Our target is a Cupin type-2 domain-containing protein from Deinococcus.

Here is its sequence: MNEKIDFSDLAAQAKDLYTNVLTTQTNNHSVRMSVFSGQYPWHHHPDSDETFICLQGVLTLEFRDQGPVVLTPGQAYTVPKGTSHRSHGSGRTVNLSIGVEGRATVMEE

And here is the starting nanobody, numbered sequentially along the chain, as is the target: QVQLQESGGGLVQAGGSLRLSCAASGTDVSINVMGWYRQAPGKEREFVATIYTDGATNYADSVKGRFTISRDNAKNTVYLQMNSLKPEDTAVYYCAVYAVGRRTSSNAPGYWGQGTQVTVSS

Modelled complex:
């Protein structure tokens, strides 16, 4: 039997400027939670899409040569595999990210 | 009732400069993501620049190094400094805000200004 996950409780335990933790898995996909504010650098995942779900704050997904996608709590967006992006958290921001477990991350800076 | 009013457009020779202003009311530019877009005749509106609440900026590759977005929180105003202008920069320029709490199924900004025409002659 698996236990229920309370993301609010998990987020409340975060003490660092940036926290990223594995919360659960389904098949070969991981559900990770980030708690942060500020900027995560340009990167892409050549072998996985990445779905972002905003739970708290304002999560902005930034792309090259196009405008951002701004997520408020309850909104989600899937960044296709191979797409360069970076993330910005306005205020204390909590998001989930879902993609293939063990996916490659290619930093571009 | 968010209102964005652009100004500072006009006719300018290639290689020249213009500074666009966007006066905001009904929203606070210091706590919202603000941006500039442009639309040339017969084309879709395209991204130009974004300024985030912490002051970080992002630009379309076509304007990087030539355009600078900034803001003056005391005046509730966002600026676009456009240098080294090219005929390809000819467009209507729109100020935009990604207001927090607006629900939409679109990736587009929540509110737009009326636009200001920039014409760059060769």
């Amino acid at each position: 039997m698996n236990e229920k996950i309370d993301f609010s409780d998990l987020a409340a335990q975060a003490k660092d400027l940036y926290t990223n933790v594995l919360t659960t898995q389904t098949n070969n996909h991981s559900v990770r939670m980030s708690v942060f504010s500020g900027q995560y650098p340009w990167h892409h995942h050549p072998d996985s899409d990445e779905t972002f779900i905003c739970l708290q704050g304002v999560l902005t997904l930034e792309f090259r040569d196009q405008g951002p996608v701004v997520l408020t709590p309850g909104q989600a967006y899937t960044v296709p595999k191979g797409t360069s992006h970076r993330s910005h958290g306005s205020g204390r921001t909590v998001n989930l990210s879902i993609g293939v477990e063990g996916r490659a991350t290619v930093m571009e800076e | 009732q968010v209102q964005l009013q652009e100004s500072g457009g006009g006719l300018v020779q290639a290689g020249g400069s213009l500074r666009l202003s966007c006066a905001a009311s009904g929203t606070d530019v210091s706590i919202n993501v603000m941006g500039w877009y442009r639309q040339a005749p017969g084309k879709e509106r395209e991204f130009v620049a974004t300024i985030y609440t912490d002051g970080a900026t992002n630009y379309a590759d076509s304007v990087k190094g030539r355009f600078t977005i900034s803001r003056d929180n005391a005046k509730n105003t966002v600026y676009l400094q456009m240098n080294s202008l090219k005929p390809e920069d000819t467009a209507v320029y729109y100020c935009a805000v990604y207001a927090v709490g607006r629900r939409t199924s679109s990736n587009a900004p929540g509110y737009w200004g009326q636009g200001t025409q920039v014409t760059v002659s060769s």

Every structure and every change in binding we discuss is predicted by computation, not measured.

## Mutant 1: position 52

We begin with Y to H at position 52 of the binder, a predicted improvement on the starting design. In CDR2, the tyrosine lies against the target's T60, E62 and H88 and hydrogen bonds to E62. Histidine does all of that with a smaller ring. Nearby, the binder's T50 takes over from its F47 against target P68, and F47 reaches target D65, so perhaps the smaller ring lets the surfaces settle differently. This mutant becomes our reference, the design we build on and compare against.

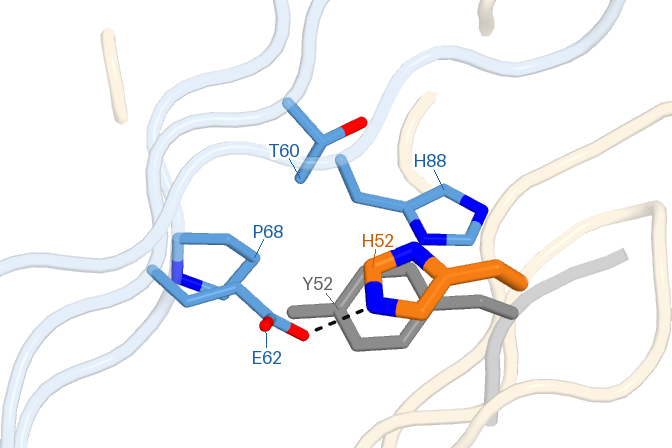
Y to H at position 52, with the old side chain in gray, the new one in orange, and target T60, E62, P68 and H88 in blue. Here and below, any dashes link polar atoms that lie close in one sampled model; the text follows the consensus of the predictions, so the two can differ.

## Mutant 2: position 58

With N to Y at position 58, modelled binding is about as strong as in the reference. This CDR2 asparagine touches target E62. Tyrosine keeps that contact, reaches target W42 and hydrogen bonds to the backbone of target D65. But binder T57 loses its backbone hydrogen bond to target R86, and binder F47 leaves D65. The gains and losses may cancel, and the asparagine stays.

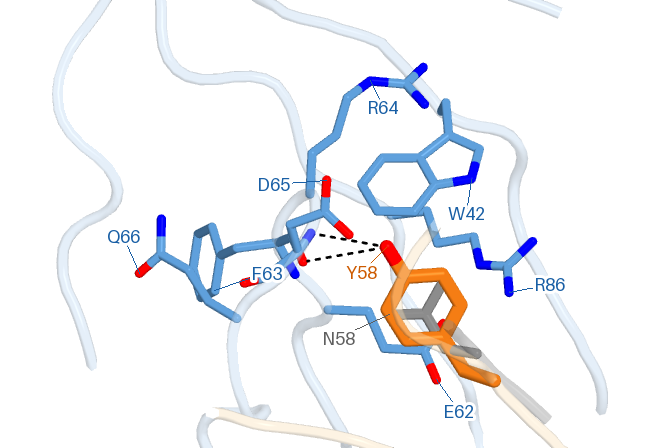
N to Y at position 58, among target residues including W42, E62, D65 and R86.

## Mutant 3: position 52

Given H to S at position 52, we expect the mutant to roughly equal the reference in binding. Serine exchanges the ring's packing and its bond to target E62 for a hydrogen bond to target H88, while binder V100 leaves target V58. Apparently a well-placed polar group can stand in for a ring here. With no advantage to serine, we keep H52.

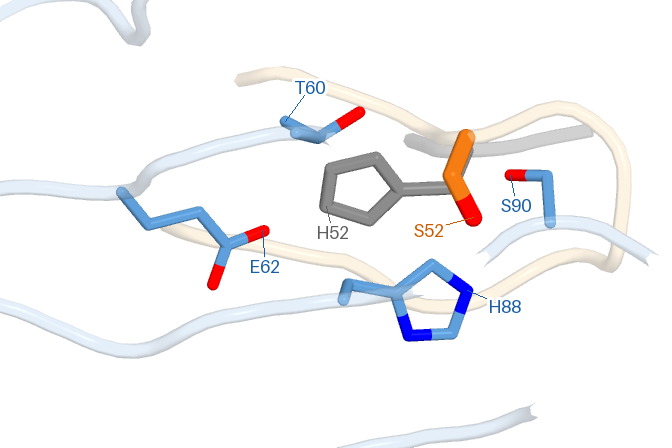
H to S at position 52, beside target T60, E62, H88 and S90.

## Mutant 4: position 30

The outcome of S to I at position 30 is a large gain in predicted binding. Yet neither side chain, here in CDR1, makes lasting contact with the target. The changes lie elsewhere: binder N32 gains a hydrogen bond to target S90 as binder T53 loses one, and binder V33 and N58 come away from target V70 and E62, respectively. Isoleucine may reshape the loop, but the contacts do not explain so large a gain. We carry I30 forward in the new reference.

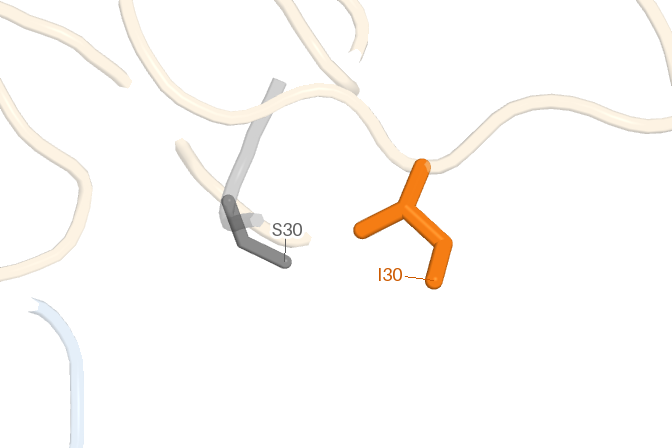
S to I at position 30, with the old binder overlaid on the new pose and no target residue near enough to draw.

## Mutant 5: position 98

The mutant with Y to A at position 98 is predicted to bind far less tightly than the reference. This CDR3 tyrosine covers the target's P68 and V70, whereas alanine only grazes V70. Other contacts go too, including the hydrogen bonds from binder N32 to target S90 and from binder T104 to target Q75. Proline and valine make a good nonpolar seat for a ring, which probably steadies the surrounding interface. We keep Y98.

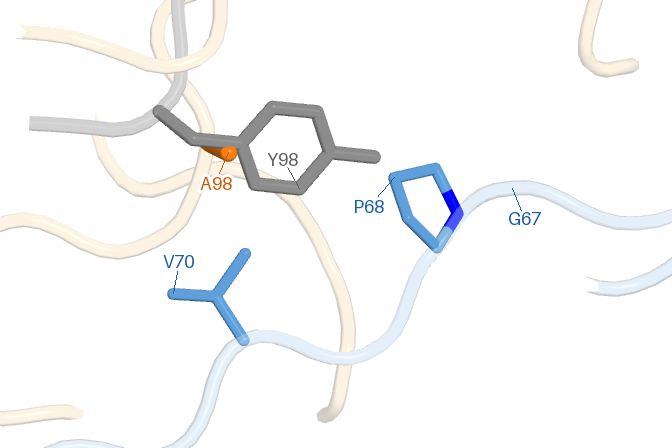
Y to A at position 98, opposite target G67, P68 and V70.

## Mutant 6: position 58

Next is N to H at position 58: essentially no predicted change from the reference. In the current reference, the asparagine rests on target W42 and hydrogen bonds to the backbone of target F63. Histidine preserves both and adds contact with target E62. That seems too little to matter alone, so the reference stands.

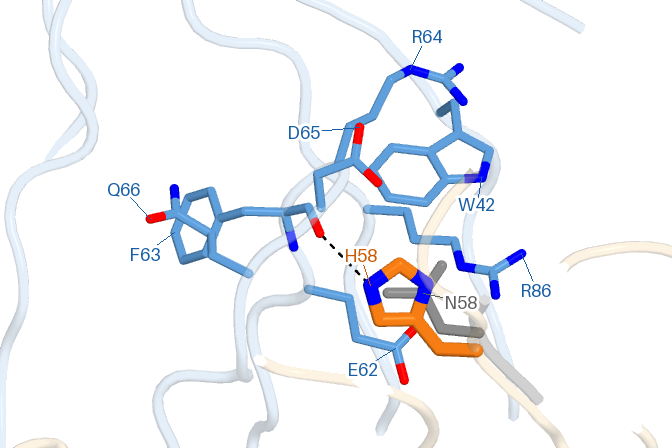
N to H at position 58, with target neighbours including W42, E62 and F63.

## Mutant 7: position 32

With N to T at position 32, the computed hold on the target is about as strong as in the reference. This CDR1 residue gives up its hydrogen bond to target S90 and leans on target V58 instead. Threonine's methyl group suits a valine, so this may be an even trade. N32 remains.

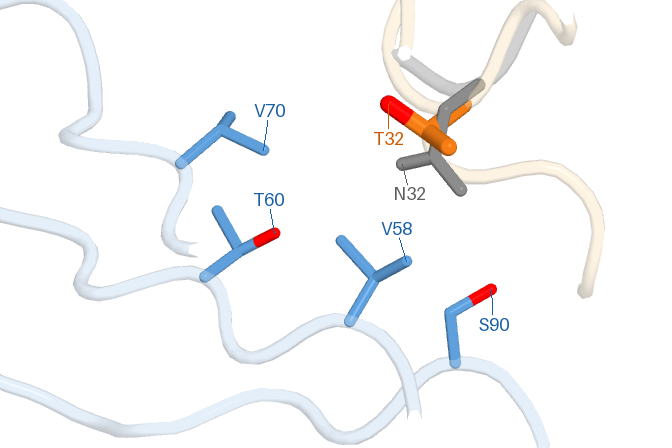
N to T at position 32, near target V58, T60, V70 and S90.

## Mutant 8: positions 54 and 98

Given D to S at position 54 and Y to R at position 98, the mutant is expected to fall far short of the reference in binding. Beforehand, binder D54 in CDR2 touches and hydrogen bonds to target H88, and binder Y98 covers target P68 and V70. The mutant cannot be placed reliably on the target, so we have no new contacts to read. A charged arginine plausibly suits that nonpolar patch poorly, but we cannot separate the mutations. Neither is kept.

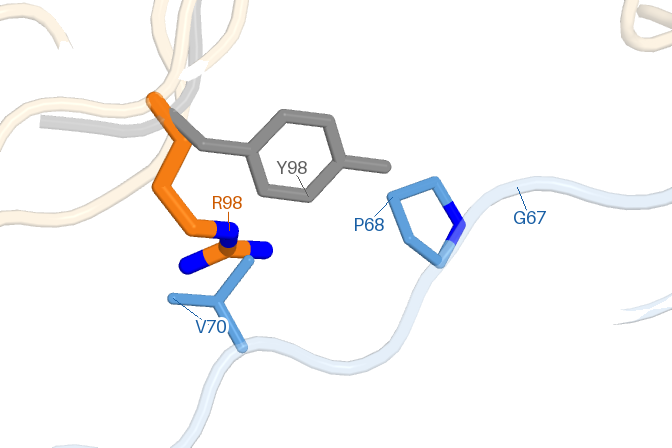
Y to R at position 98, with the mutant overlaid on the reference pose beside target G67, P68 and V70.

## Mutant 9: positions 52 and 58

The outcome of H to T at position 52 with N to K at position 58 is a large loss of predicted binding. Threonine still touches target H88, but loses target T60 and the hydrogen bonds to E62 and H88. Lysine keeps the asparagine's contacts and adds target E62 and the backbone of target Q66. Since the tolerated serine did hydrogen bond, the missing bonds at position 52 are a reasonable suspect, though lysine could also be responsible. We drop both.

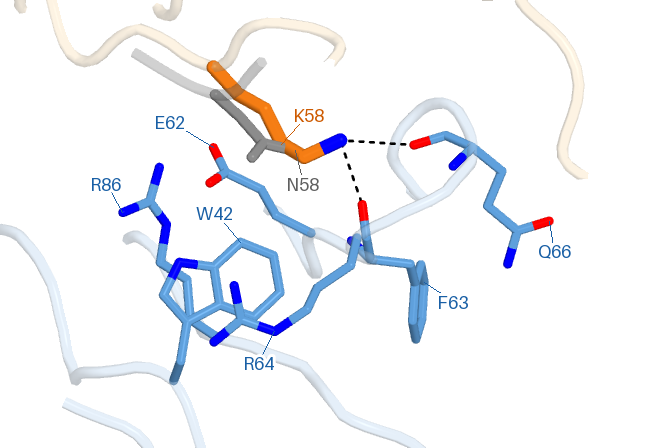
N to K at position 58, among target residues including W42, E62, F63 and Q66.

## Mutant 10: position 32

The mutant with N to L at position 32 is modelled as binding less tightly than the reference. Like threonine, leucine swaps the hydrogen bond to target S90 for contact with target V58, so that swap cannot explain why they fare differently. Perhaps leucine is too bulky or too nonpolar for this spot. We stay with N32.

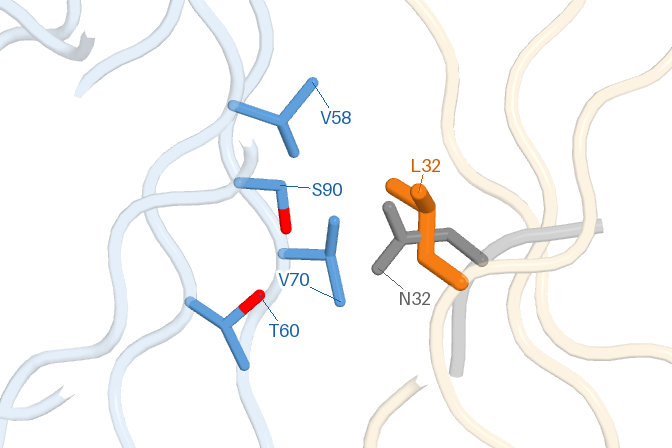
N to L at position 32, near target V58, T60, V70 and S90.

## Mutant 11: position 50

Now T to A at position 50: a large predicted step back from the reference. This CDR2 threonine sits against target P68, which alanine can scarcely reach. Binder F47 shifts from target D65 to P68, and hydrogen bonds vanish between binder H52 and target H88 and between binder N32 and target S90. Trimming the side chain may leave a gap that unsettles the interface. T50 stays.

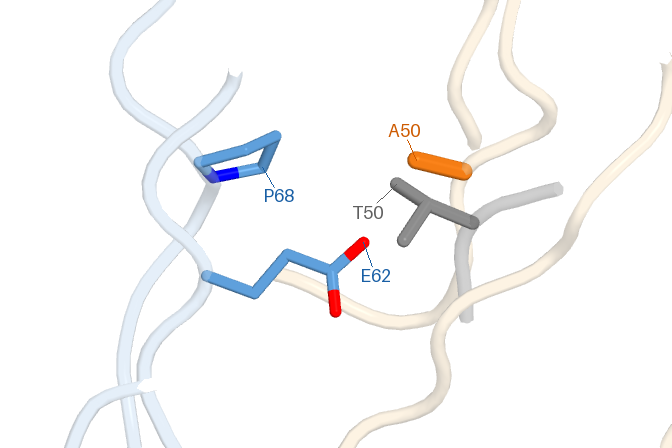
T to A at position 50, beside target E62 and P68.

## Mutant 12: position 98

With Y to F at position 98, predicted binding is weaker than in the reference. Phenylalanine covers target P68 and V70 just as tyrosine does, so the contacts leave the loss unexplained. It is milder than with alanine, which suggests that both the ring and its hydroxyl contribute. We retain tyrosine.

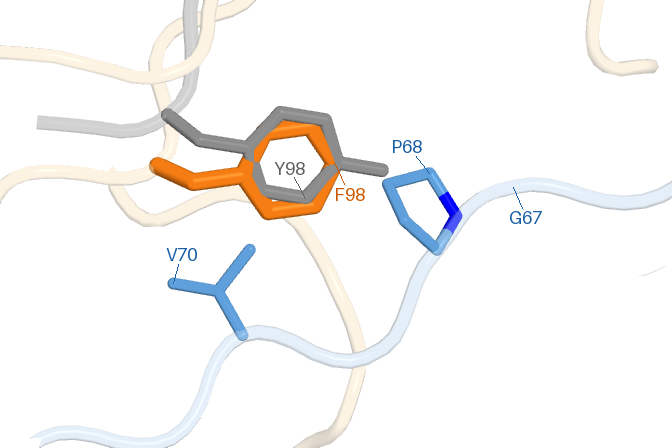
Y to F at position 98, opposite target G67, P68 and V70.

## Mutant 13: position 32

Given N to H at position 32, we expect binding far below that of the reference. Histidine loses the bond to target S90 and finds no stable partner. Binder T53 picks up S90, but around target H88, binder H52 loses its hydrogen bond and binder D54 its packing. Taken with threonine and leucine, this suggests limited room at position 32. The reference is unchanged.

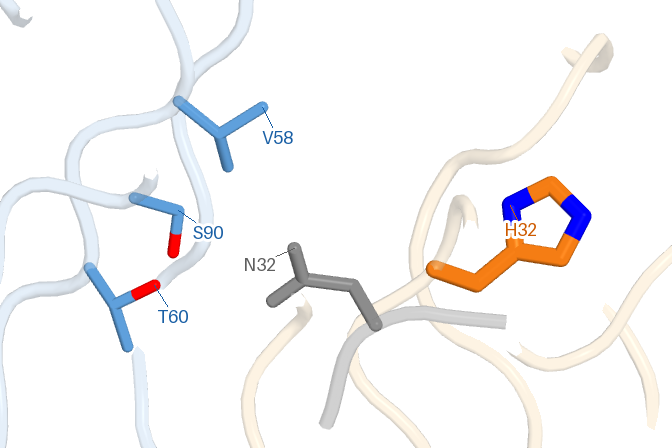
N to H at position 32, near target V58, T60 and S90.

## Mutant 14: positions 53 and 104

The outcome of T to I at position 53 with T to D at position 104 is a loss of computed binding. In CDR2, isoleucine reaches target V58, where threonine had no lasting contact. In CDR3, aspartate only brushes target Q75, and the backbone hydrogen bond there disappears. Binder H52 also loses its bonds to target E62 and H88. These losses may outweigh the new packing, though we cannot say which mutation is responsible. Neither goes forward.

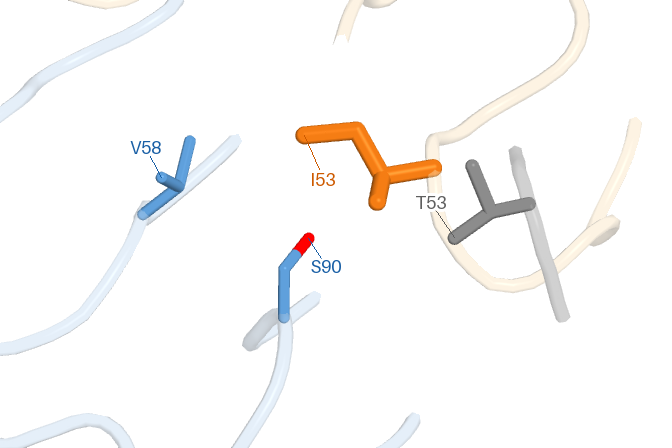
T to I at position 53, beside target V58 and S90.

## Mutant 15: positions 29 and 58

The mutant with V to F at position 29 and N to H at position 58 is predicted to bind more tightly than the reference. Histidine again keeps target W42 and the backbone bond to F63, and adds E62. Position 29, in CDR1, has no persistent target contact before or after. Binder K64 moves away from target R64, possibly easing repulsion, while binder F47 and V100 leave target D65 and V58. Because histidine alone made no real difference, F29 seems to matter, either indirectly through its loop or in concert with H58. We keep both.

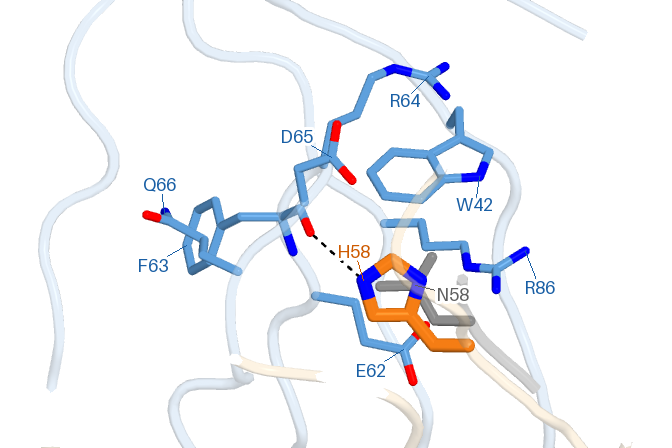
N to H at position 58 in the double mutant, with target residues including W42, E62, F63 and R64.

## Mutant 16: positions 57 and 107

Here we have T to R at position 57 with N to I at position 107: a large predicted regression from the reference. Arginine, in CDR2, preserves the backbone hydrogen bond to target R86. Isoleucine, in CDR3, keeps target V69 and adds target Y77. However, binder R103 loses its hydrogen bond to target T72 and its packing against target Q75. Isoleucine might displace CDR3, or arginine might sit poorly near the positive R86, and this pair cannot tell us which. We keep neither.

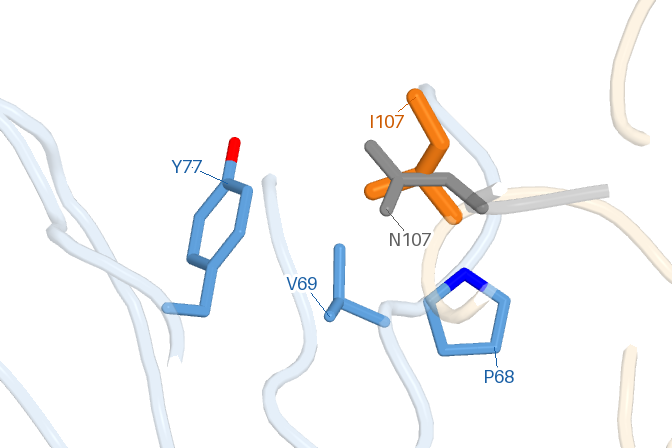
N to I at position 107, beside target P68, V69 and Y77.

## What this target wants

The best design overall is mutant 15, which is predicted to bind far better than the start. It carries V to F at position 29, S to I at position 30, Y to H at position 52 and N to H at position 58.

Here is its sequence: QVQLQESGGGLVQAGGSLRLSCAASGTDFIINVMGWYRQAPGKEREFVATIHTDGATHYADSVKGRFTISRDNAKNTVYLQMNSLKPEDTAVYYCAVYAVGRRTSSNAPGYWGQGTQVTVSS

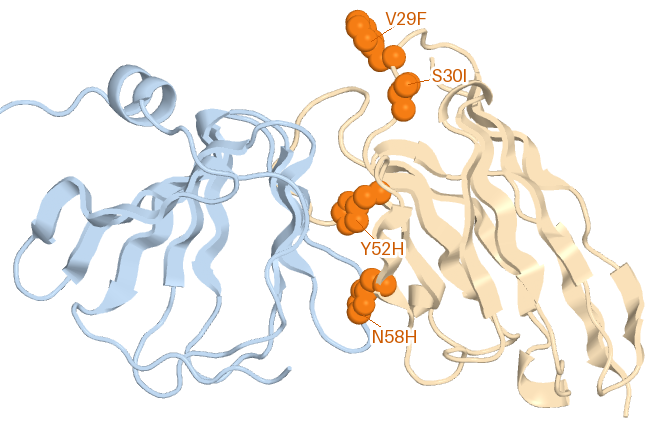
The whole final complex, with the target in pale blue, the binder in pale orange and the side chains that differ from the start as orange spheres.

The predictions favor a binder that covers the target's nonpolar P68 and V70, with tyrosine at position 98 and threonine at 50. Against target E62 and H88, they favor a compact hydrogen-bonding side chain at 52, histidine or serine, with binder D54 also engaging H88. Position 58, beside target W42, is more permissive and accepts asparagine, histidine or tyrosine.

In CDR1, they favor a small polar residue at 32, where the final asparagine rests against target V58, and larger hydrophobic residues at 29 and 30, although these make no steady contact with the target. The final interface also retains hydrogen bonds from binder T57, R103 and T104 to target R86, T72 and Q75, respectively.

The predictions argue against trimming positions 50 or 98, enlarging position 32, or adding packing at the expense of existing hydrogen bonds around target H88 and T72.